# An antibody Fv against an HNH domain-containing protein

The surface this antibody covers on its target, an HNH domain-containing protein from Faecalibaculum rodentium, has two parts: the strands and loop near the N-terminus, and one face of a helix. All structures and binding outcomes here are computed, and none has been tested experimentally.

Target: MKYGYCFLCGKWSLLERHHIFGGAYRKKSEKYGLVVDLCGIECHREGPNAAHRNKETMDKLHQYGQKKYMCEHNANIDEFRQEFGKNYL

Starting Fv: VH: EVQLVESGGGLIQPGGSLRLSCVVSGFTISDYAMSWIRQAPGKGLEWVSVIPDSGKREYADSVKGRFTISRDSSQNTLYLQMNSLRAEDTAVYYCARAARYIYAWGQGTLVTVSS VL: DIQMTQSPSPLSASVGDRVTITCQASQDRSDNLNWYQQKPGKAPKLLIHDFFSLQAGVPSRFSGSGSGTDFTFTISSLQPEDIATYYCQQIDELIATFGGGTKVEIK

Predicted starting complex, target first:
Amino acid sequence: MKYGYCFLCGKWSLLERHHIFGGAYRKKSEKYGLVVDLCGIECHREGPNAAHRNKETMDKLHQYGQKKYMCEHNANIDEFRQEFGKNYL
Amino acid sequence: EVQLVESGGGLIQPGGSLRLSCVVSGFTISDYAMSWIRQAPGKGLEWVSVIPDSGKREYADSVKGRFTISRDSSQNTLYLQMNSLRAEDTAVYYCARAARYIYAWGQGTLVTVSS
Amino acid sequence: DIQMTQSPSPLSASVGDRVTITCQASQDRSDNLNWYQQKPGKAPKLLIHDFFSLQAGVPSRFSGSGSGTDFTFTISSLQPEDIATYYCQQIDELIATFGGGTKVEIK
Repeated sequence: MKYGYCFLCGKWSLLERHHIFGGAYRKKSEKYGLVVDLCGIECHREGPNAAHRNKETMDKLHQYGQKKYMCEHNANIDEFRQEFGKNYL
Repeated sequence: EVQLVESGGGLIQPGGSLRLSCVVSGFTISDYAMSWIRQAPGKGLEWVSVIPDSGKREYADSVKGRFTISRDSSQNTLYLQMNSLRAEDTAVYYCARAARYIYAWGQGTLVTVSS
Repeated sequence: DIQMTQSPSPLSASVGDRVTITCQASQDRSDNLNWYQQKPGKAPKLLIHDFFSLQAGVPSRFSGSGSGTDFTFTISSLQPEDIATYYCQQIDELIATFGGGTKVEIK
């Protein structure tokens, strides 16, 4: 684990890596750097706004990850959908 | 509403000392890392120092050993103690909440170091 | 320490021009890269955060891109109100480093 600024709350803390697109897309998230660093308890796993417990938070992270991919690869929505199966925007 | 108000700037001779203050409202100062950034007249922005909510303070090489960042959580106030001041320390000093980016800046306080 | 080299400085352009500003980091250690606008007598204002994310209320003519050591800020169609100095800011853990700034002027 590494200290850094949490992507969601901005606090300097010990961070956990969160793969933005999970499940079948976890390896692609790793390959394309679609990973954010979150404080482990509050923002990643267990707090009321944690990525694993809050749909609005997860939707925001999915939107960020899609924008990051599209910007870095000069990809349109259809190209993103081919890679990740869904449009989150 | 996040607000940061710097004070304590002024005119000082080389070798002198000043302490800058930054009173914060809208958040608890001990929950975040806090930073000082300066800008010499007509020049660019220069990061000066950061105090994390936990961990080691960091300083720009140009100020190490002369400047000390600190805070008083009971007064929600950030400080910069500046010792052994030099002409090149002349700048507007900004207080900021440190994070992945700086959203809120204070208005700055001017420090002039001149004979 | 990381050095940030920002270019060009200064830059003159006409209304409607596409303006491109670059920042180059001396090492590939950037946890984040942000862009700020500063008008005379004012504190800096955040425009782009997290490499490419547009801050709320910022016009869509502003954009950011890049990774590794090379980062680009673009104004797609320069407006009179965009006269300002622009700064990149690199983050490496707790250490922030600003580029030297680019003053954008209208011809």

Numbering is sequential along each chain. Antibody residues are marked VH or VL, and unmarked residues belong to the target. Each design is compared with the baseline, the best design so far.

## VH A99V

VH Ala99, in CDR-H3, grazes Tyr5 and Gly10. With valine, the predicted effect is strongly negative. No reliable pose emerges, perhaps because a branched side chain crowds this spot.

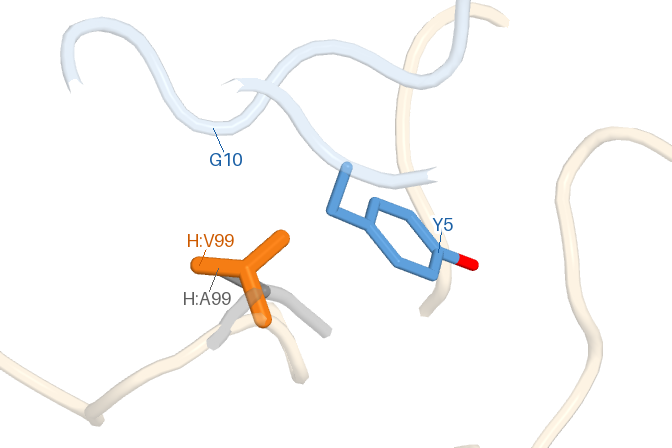
VH A99V beside Tyr5 and Gly10, with the old side chain gray, the new one orange and target residues blue. Dashes in these pictures mark polar contacts in a single prediction; a bond that most other predictions lack is treated as absent in the text.

## VH D31N and VL D50E

VH Asp31 brushes Lys11, while VL Asp50 lightly touches Phe7 and Tyr64. The pair is predicted to diminish binding sharply. The model finds no convincing complex, and such faint original contacts do not explain why.

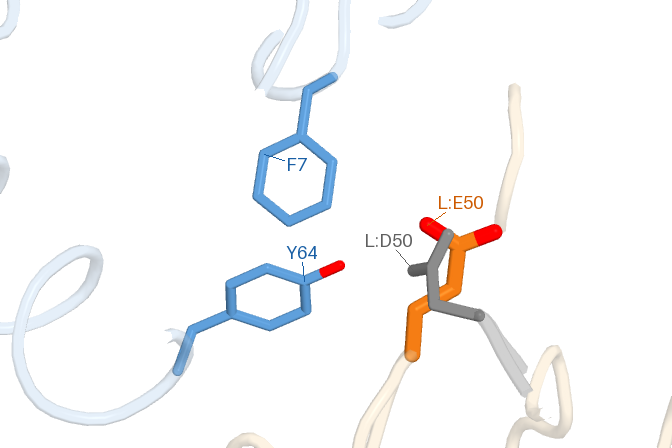
VL D50E with Phe7 and Tyr64.

## VL F52W

VL Phe52, in CDR-L2, rests against Tyr64, Lys67, Lys68 and Cys71 on the helix. The tryptophan design is expected to be a much weaker binder. Its placement is uncertain, and the larger ring may fit this face poorly.

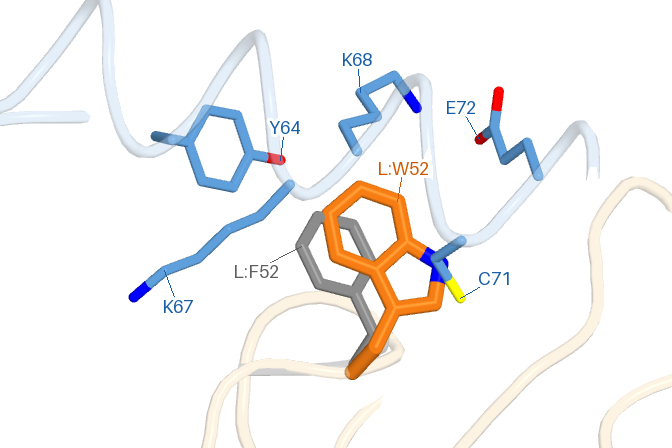
VL F52W overlaid on the baseline pose, with Tyr64, Lys67, Lys68, Cys71 and Glu72.

## VH D53L and VL F52M

VH Asp53, in CDR-H2, lies against Trp12, and VL Phe52 against the helix. This design comes out far behind in the prediction, without a dependable pose. Losing either the carboxylate or the flat ring could be responsible.

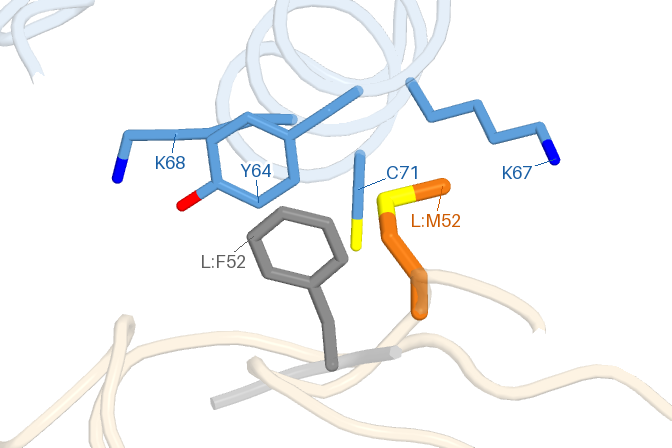
VL F52M with Tyr64, Lys67, Lys68 and Cys71.

## VH A99G and VH R100F

VH Ala99 skims Tyr5 and Gly10, and its neighbor VH Arg100 leans on Tyr5 and Phe7. The predicted effect is heavily negative, and the binding mode is unresolved. Glycine may loosen CDR-H3, or phenylalanine may be a poor replacement for the long, charged arginine.

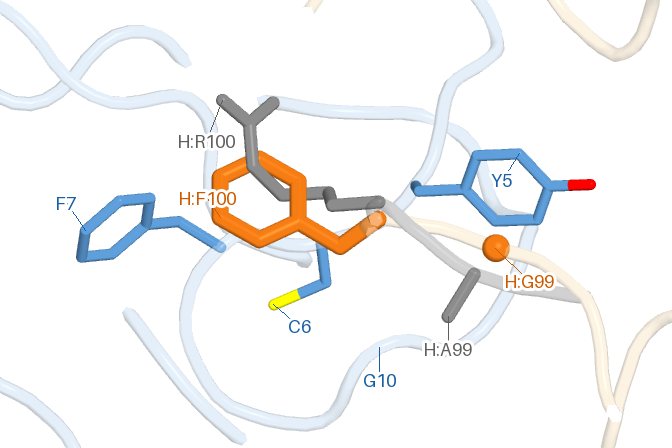
VH A99G and R100F overlaid on the baseline pose, with Tyr5, Cys6, Phe7 and Gly10.

## VH Y32L

VH Tyr32, in CDR-H1, sits against Lys11. Leucine is predicted to boost binding, and this design becomes the baseline.

VH Leu32 contacts both Gly10 and Lys11. The backbone of VH Asp31 now hydrogen-bonds to Lys11, while VH Asp53 gains packing with Lys11 and a hydrogen bond to the Trp12 backbone. The smaller side chain probably lets both antibody loops settle closer.

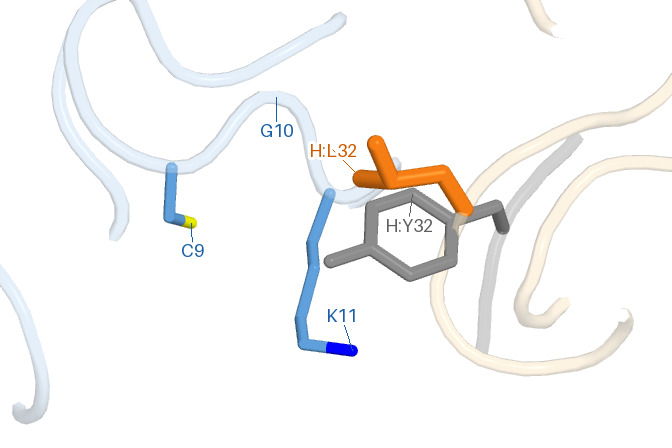
VH Y32L with Cys9, Gly10 and Lys11.

## VL I91L and VL E93L

In CDR-L3, VL Ile91 contacts Tyr5, and VL Glu93 now only grazes Lys2, Tyr5 and Trp12. The double leucine design falls far behind in the prediction. No trustworthy pose results; altered shape against Tyr5 is one possible cause, though neither substitution is isolated.

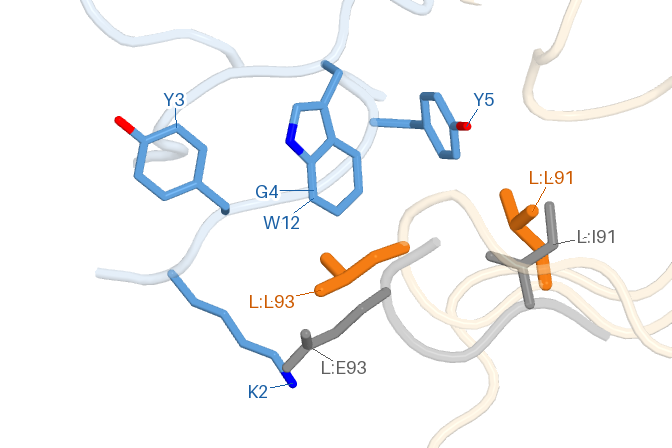
VL I91L and E93L overlaid on the baseline pose, with Lys2, Tyr3, Gly4, Tyr5 and Trp12.

## VL E93D and VL L94P

VL Glu93 makes only those glancing contacts, whereas VL Leu94 lies against Tyr5 and Trp12. This design is expected to be a stronger binder, so both substitutions are carried forward.

VL Asp93 fits against Gly4, Tyr5 and Trp12 and hydrogen-bonds to the Tyr5 backbone. VL Pro94 retains both aromatic partners, although VH Arg100 loses Tyr5. A shorter acid and a stiffer loop may together seat CDR-L3 better.

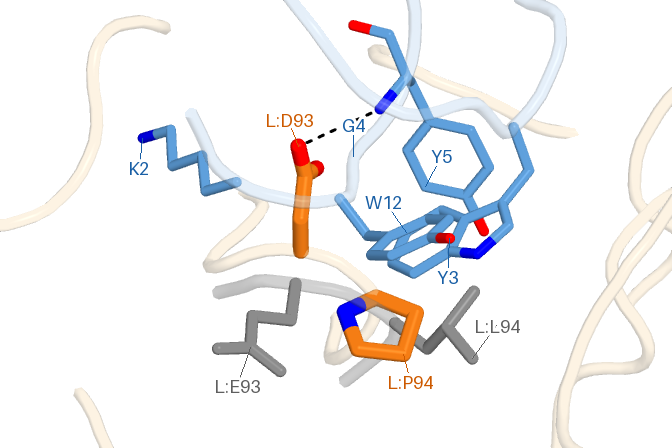
VL E93D and L94P with Lys2, Tyr3, Gly4, Tyr5 and Trp12.

## VH D31G and VL P94L

VH Asp31 bonds to Lys11 through its own backbone, and VL Pro94 touches Tyr5 and Trp12. Together, the substitutions are predicted to diminish binding greatly. The complex cannot be placed reliably, possibly because both changes add loop flexibility.

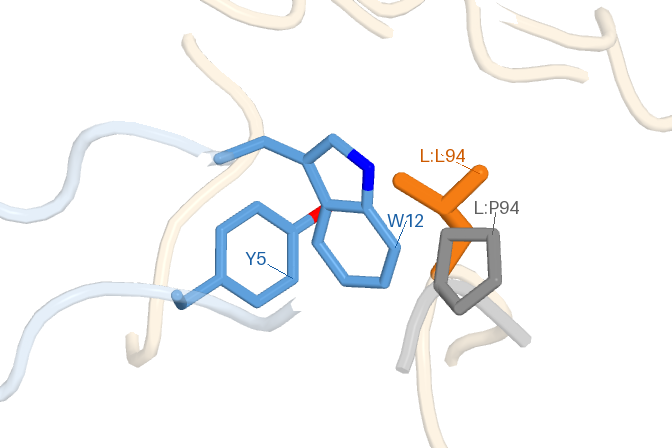
VL P94L with Tyr5 and Trp12.

## VH D53N

VH Asp53 nestles against Lys11 and Trp12 and hydrogen-bonds to the Trp12 backbone. For asparagine, the predicted effect is severely negative, leaving no credible pose. The two residues are nearly the same size, suggesting that the negative charge or the hydrogen-bond acceptors matter here.

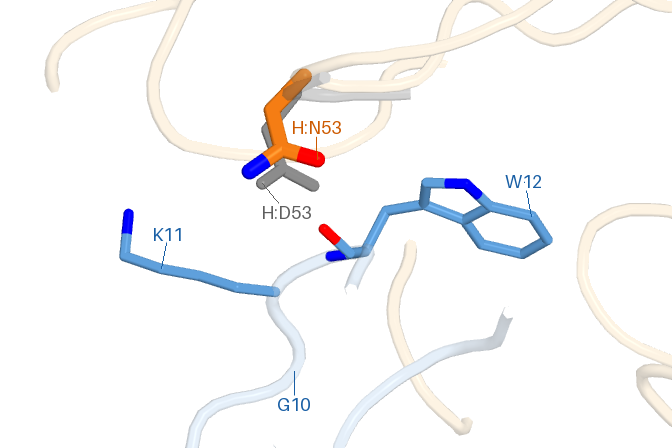
VH D53N overlaid on the baseline pose, with Gly10, Lys11 and Trp12.

## VH A33I

The methyl group of VH Ala33 meets Tyr5. With isoleucine, a far weaker binder is expected. The model settles on no clear pose, probably because there is little room beside the ring.

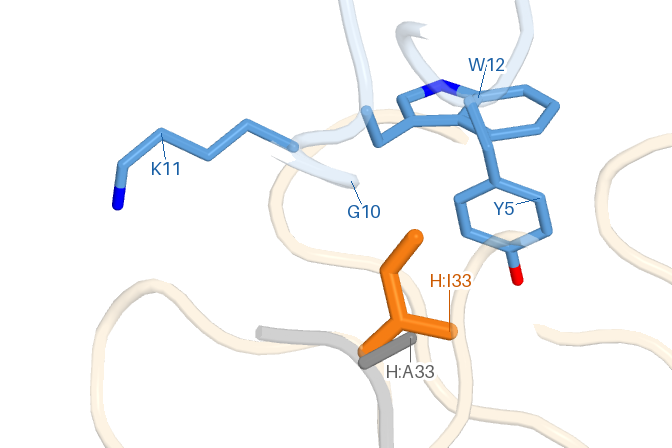
VH A33I overlaid on the baseline pose, with Tyr5, Gly10, Lys11 and Trp12.

## VH S54D and VH A99S

VH Ser54 hydrogen-bonds to the Trp12 backbone, and VH Ala99 now rests on Tyr5 and Gly10. The pair comes out ahead in the prediction and forms the new baseline.

VH Asp54 bonds to Trp12 through its own backbone. VH Ser99 gives up Tyr5 but stays against Gly10 and hydrogen-bonds to its backbone. Elsewhere, VL Phe52 loses Cys71, and a like-charge approach between VL Asp31 and Asp37 disappears. The new serine bond and reduced repulsion may both help, but neither substitution can be credited alone.

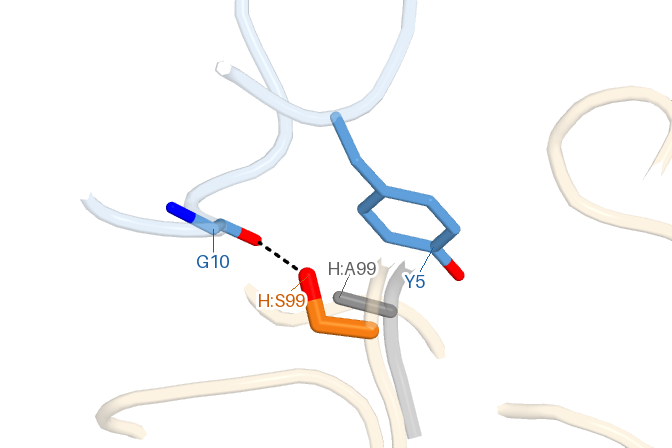
VH A99S with Tyr5 and Gly10.

## VH D54L and VL I91V

VH Asp54 makes its backbone bond to Trp12, while VL Ile91 abuts Tyr5. Binding is predicted to diminish steeply, and no firm pose is found. Leucine may disturb CDR-H2, or valine may be too short to cover Tyr5.

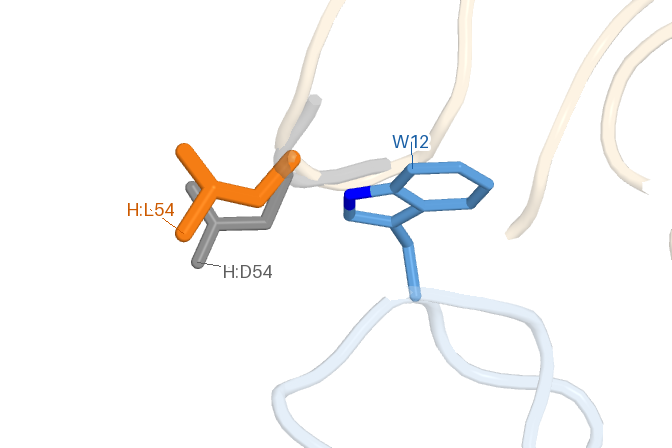
VH D54L overlaid on the baseline pose, with Trp12.

## VH L32K and VL P94S

VH Leu32 covers Gly10 and Lys11, and VL Pro94 spans Tyr5 and Trp12. The prediction puts this design far behind.

VH Lys32 makes no consistent target contact, and VL Ser94 keeps only Trp12. VH Asp31 loses its bond to Lys11, and VH Asp53 no longer packs against Lys11 or Trp12. Repulsion between the lysines could be displacing the VH loops, though the serine may also contribute.

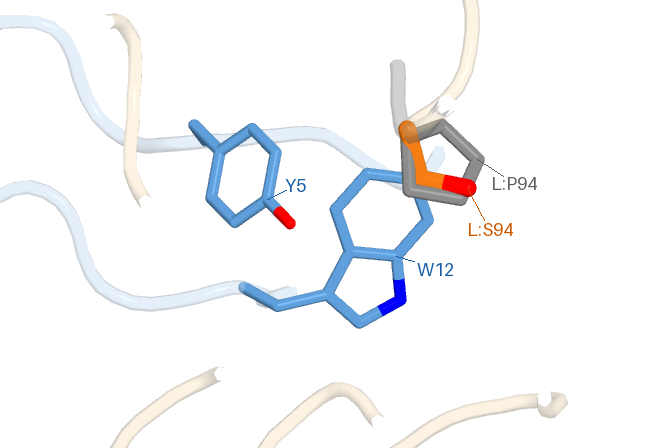
VL P94S with Tyr5 and Trp12.

## VH D54R and VL F52Y

The VH Asp54 backbone bonds to Trp12, and VL Phe52 lies on Tyr64, Lys67 and Lys68. This design is expected to be a much weaker binder, and its pose is undetermined. A positive charge near Lys11 or an added hydroxyl against the helix might be to blame.

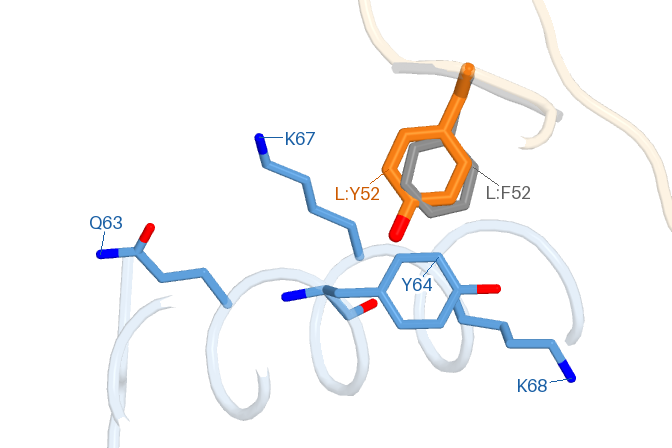
VL F52Y overlaid on the baseline pose, with Gln63, Tyr64, Lys67 and Lys68.

## VL D93M

VL Asp93 contacts Gly4, Tyr5 and Trp12 and bonds to the Tyr5 backbone. With methionine, the predicted effect is roughly neutral, and the baseline stands.

VL Met93 keeps Gly4 and Tyr5 but loses Trp12 and the hydrogen bond. That bond therefore seems dispensable, perhaps because nonpolar packing compensates.

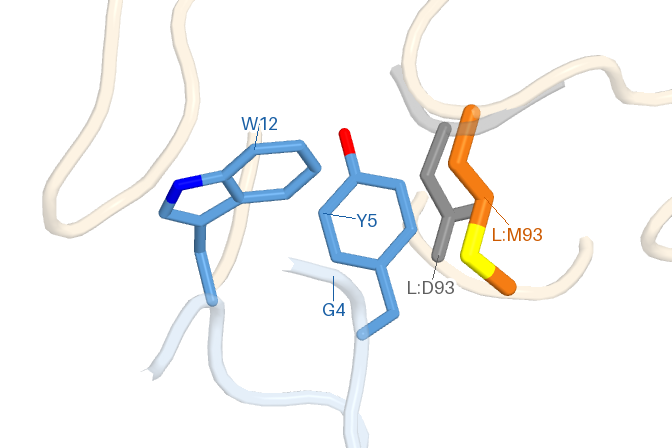
VL D93M with Gly4, Tyr5 and Trp12.

## The resulting design

The best design carries VH Y32L, S54D and A99S with VL E93D and L94P. It is expected to be a much stronger binder than the starting Fv, and its interface is modelled with confidence.

Final Fv: VH: EVQLVESGGGLIQPGGSLRLSCVVSGFTISDLAMSWIRQAPGKGLEWVSVIPDDGKREYADSVKGRFTISRDSSQNTLYLQMNSLRAEDTAVYYCARASRYIYAWGQGTLVTVSS VL: DIQMTQSPSPLSASVGDRVTITCQASQDRSDNLNWYQQKPGKAPKLLIHDFFSLQAGVPSRFSGSGSGTDFTFTISSLQPEDIATYYCQQIDDPIATFGGGTKVEIK

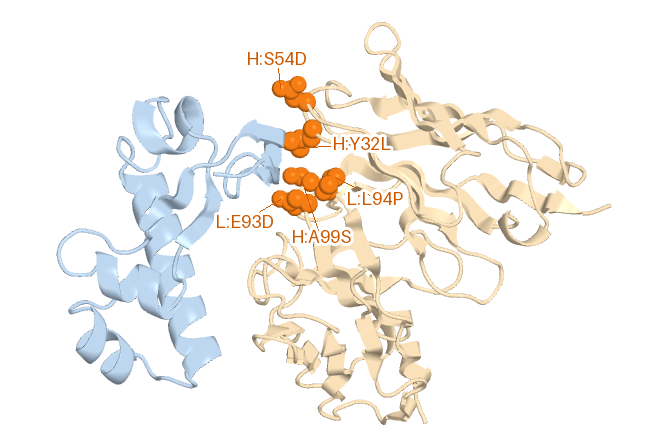
The final complex, with the target pale blue, the Fv pale orange and substituted side chains as orange spheres.

## What this target wants

Along Gly10, Lys11 and Trp12, the predictions favor compact residues and hydrogen bonds involving backbone atoms. Leucine suits VH 32, and aspartate suits VH 53, where even asparagine fares poorly. VH Asp31 contributes a backbone bond, VH Pro52 packs against Trp12, and VH Asp54 and Ser99 are favored as a pair.

Around Tyr5, the preferred designs keep a small VH Ala33, VL Ile91 and VL Pro94, with aspartate or methionine at VL 93. VH Arg100 covers Phe7. On the helix, VL Phe52 meets Tyr64, Lys67 and Lys68, and framework VL Ser67 touches Glu72.

The predictions argue against branched bulk at VH 33 or 99, tryptophan at VL 52, and losing the acid at VH 53. More tentatively, since the evidence comes from paired substitutions, they disfavor positive charge at VH 32 or 54 and replacing VL Ile91 or Pro94.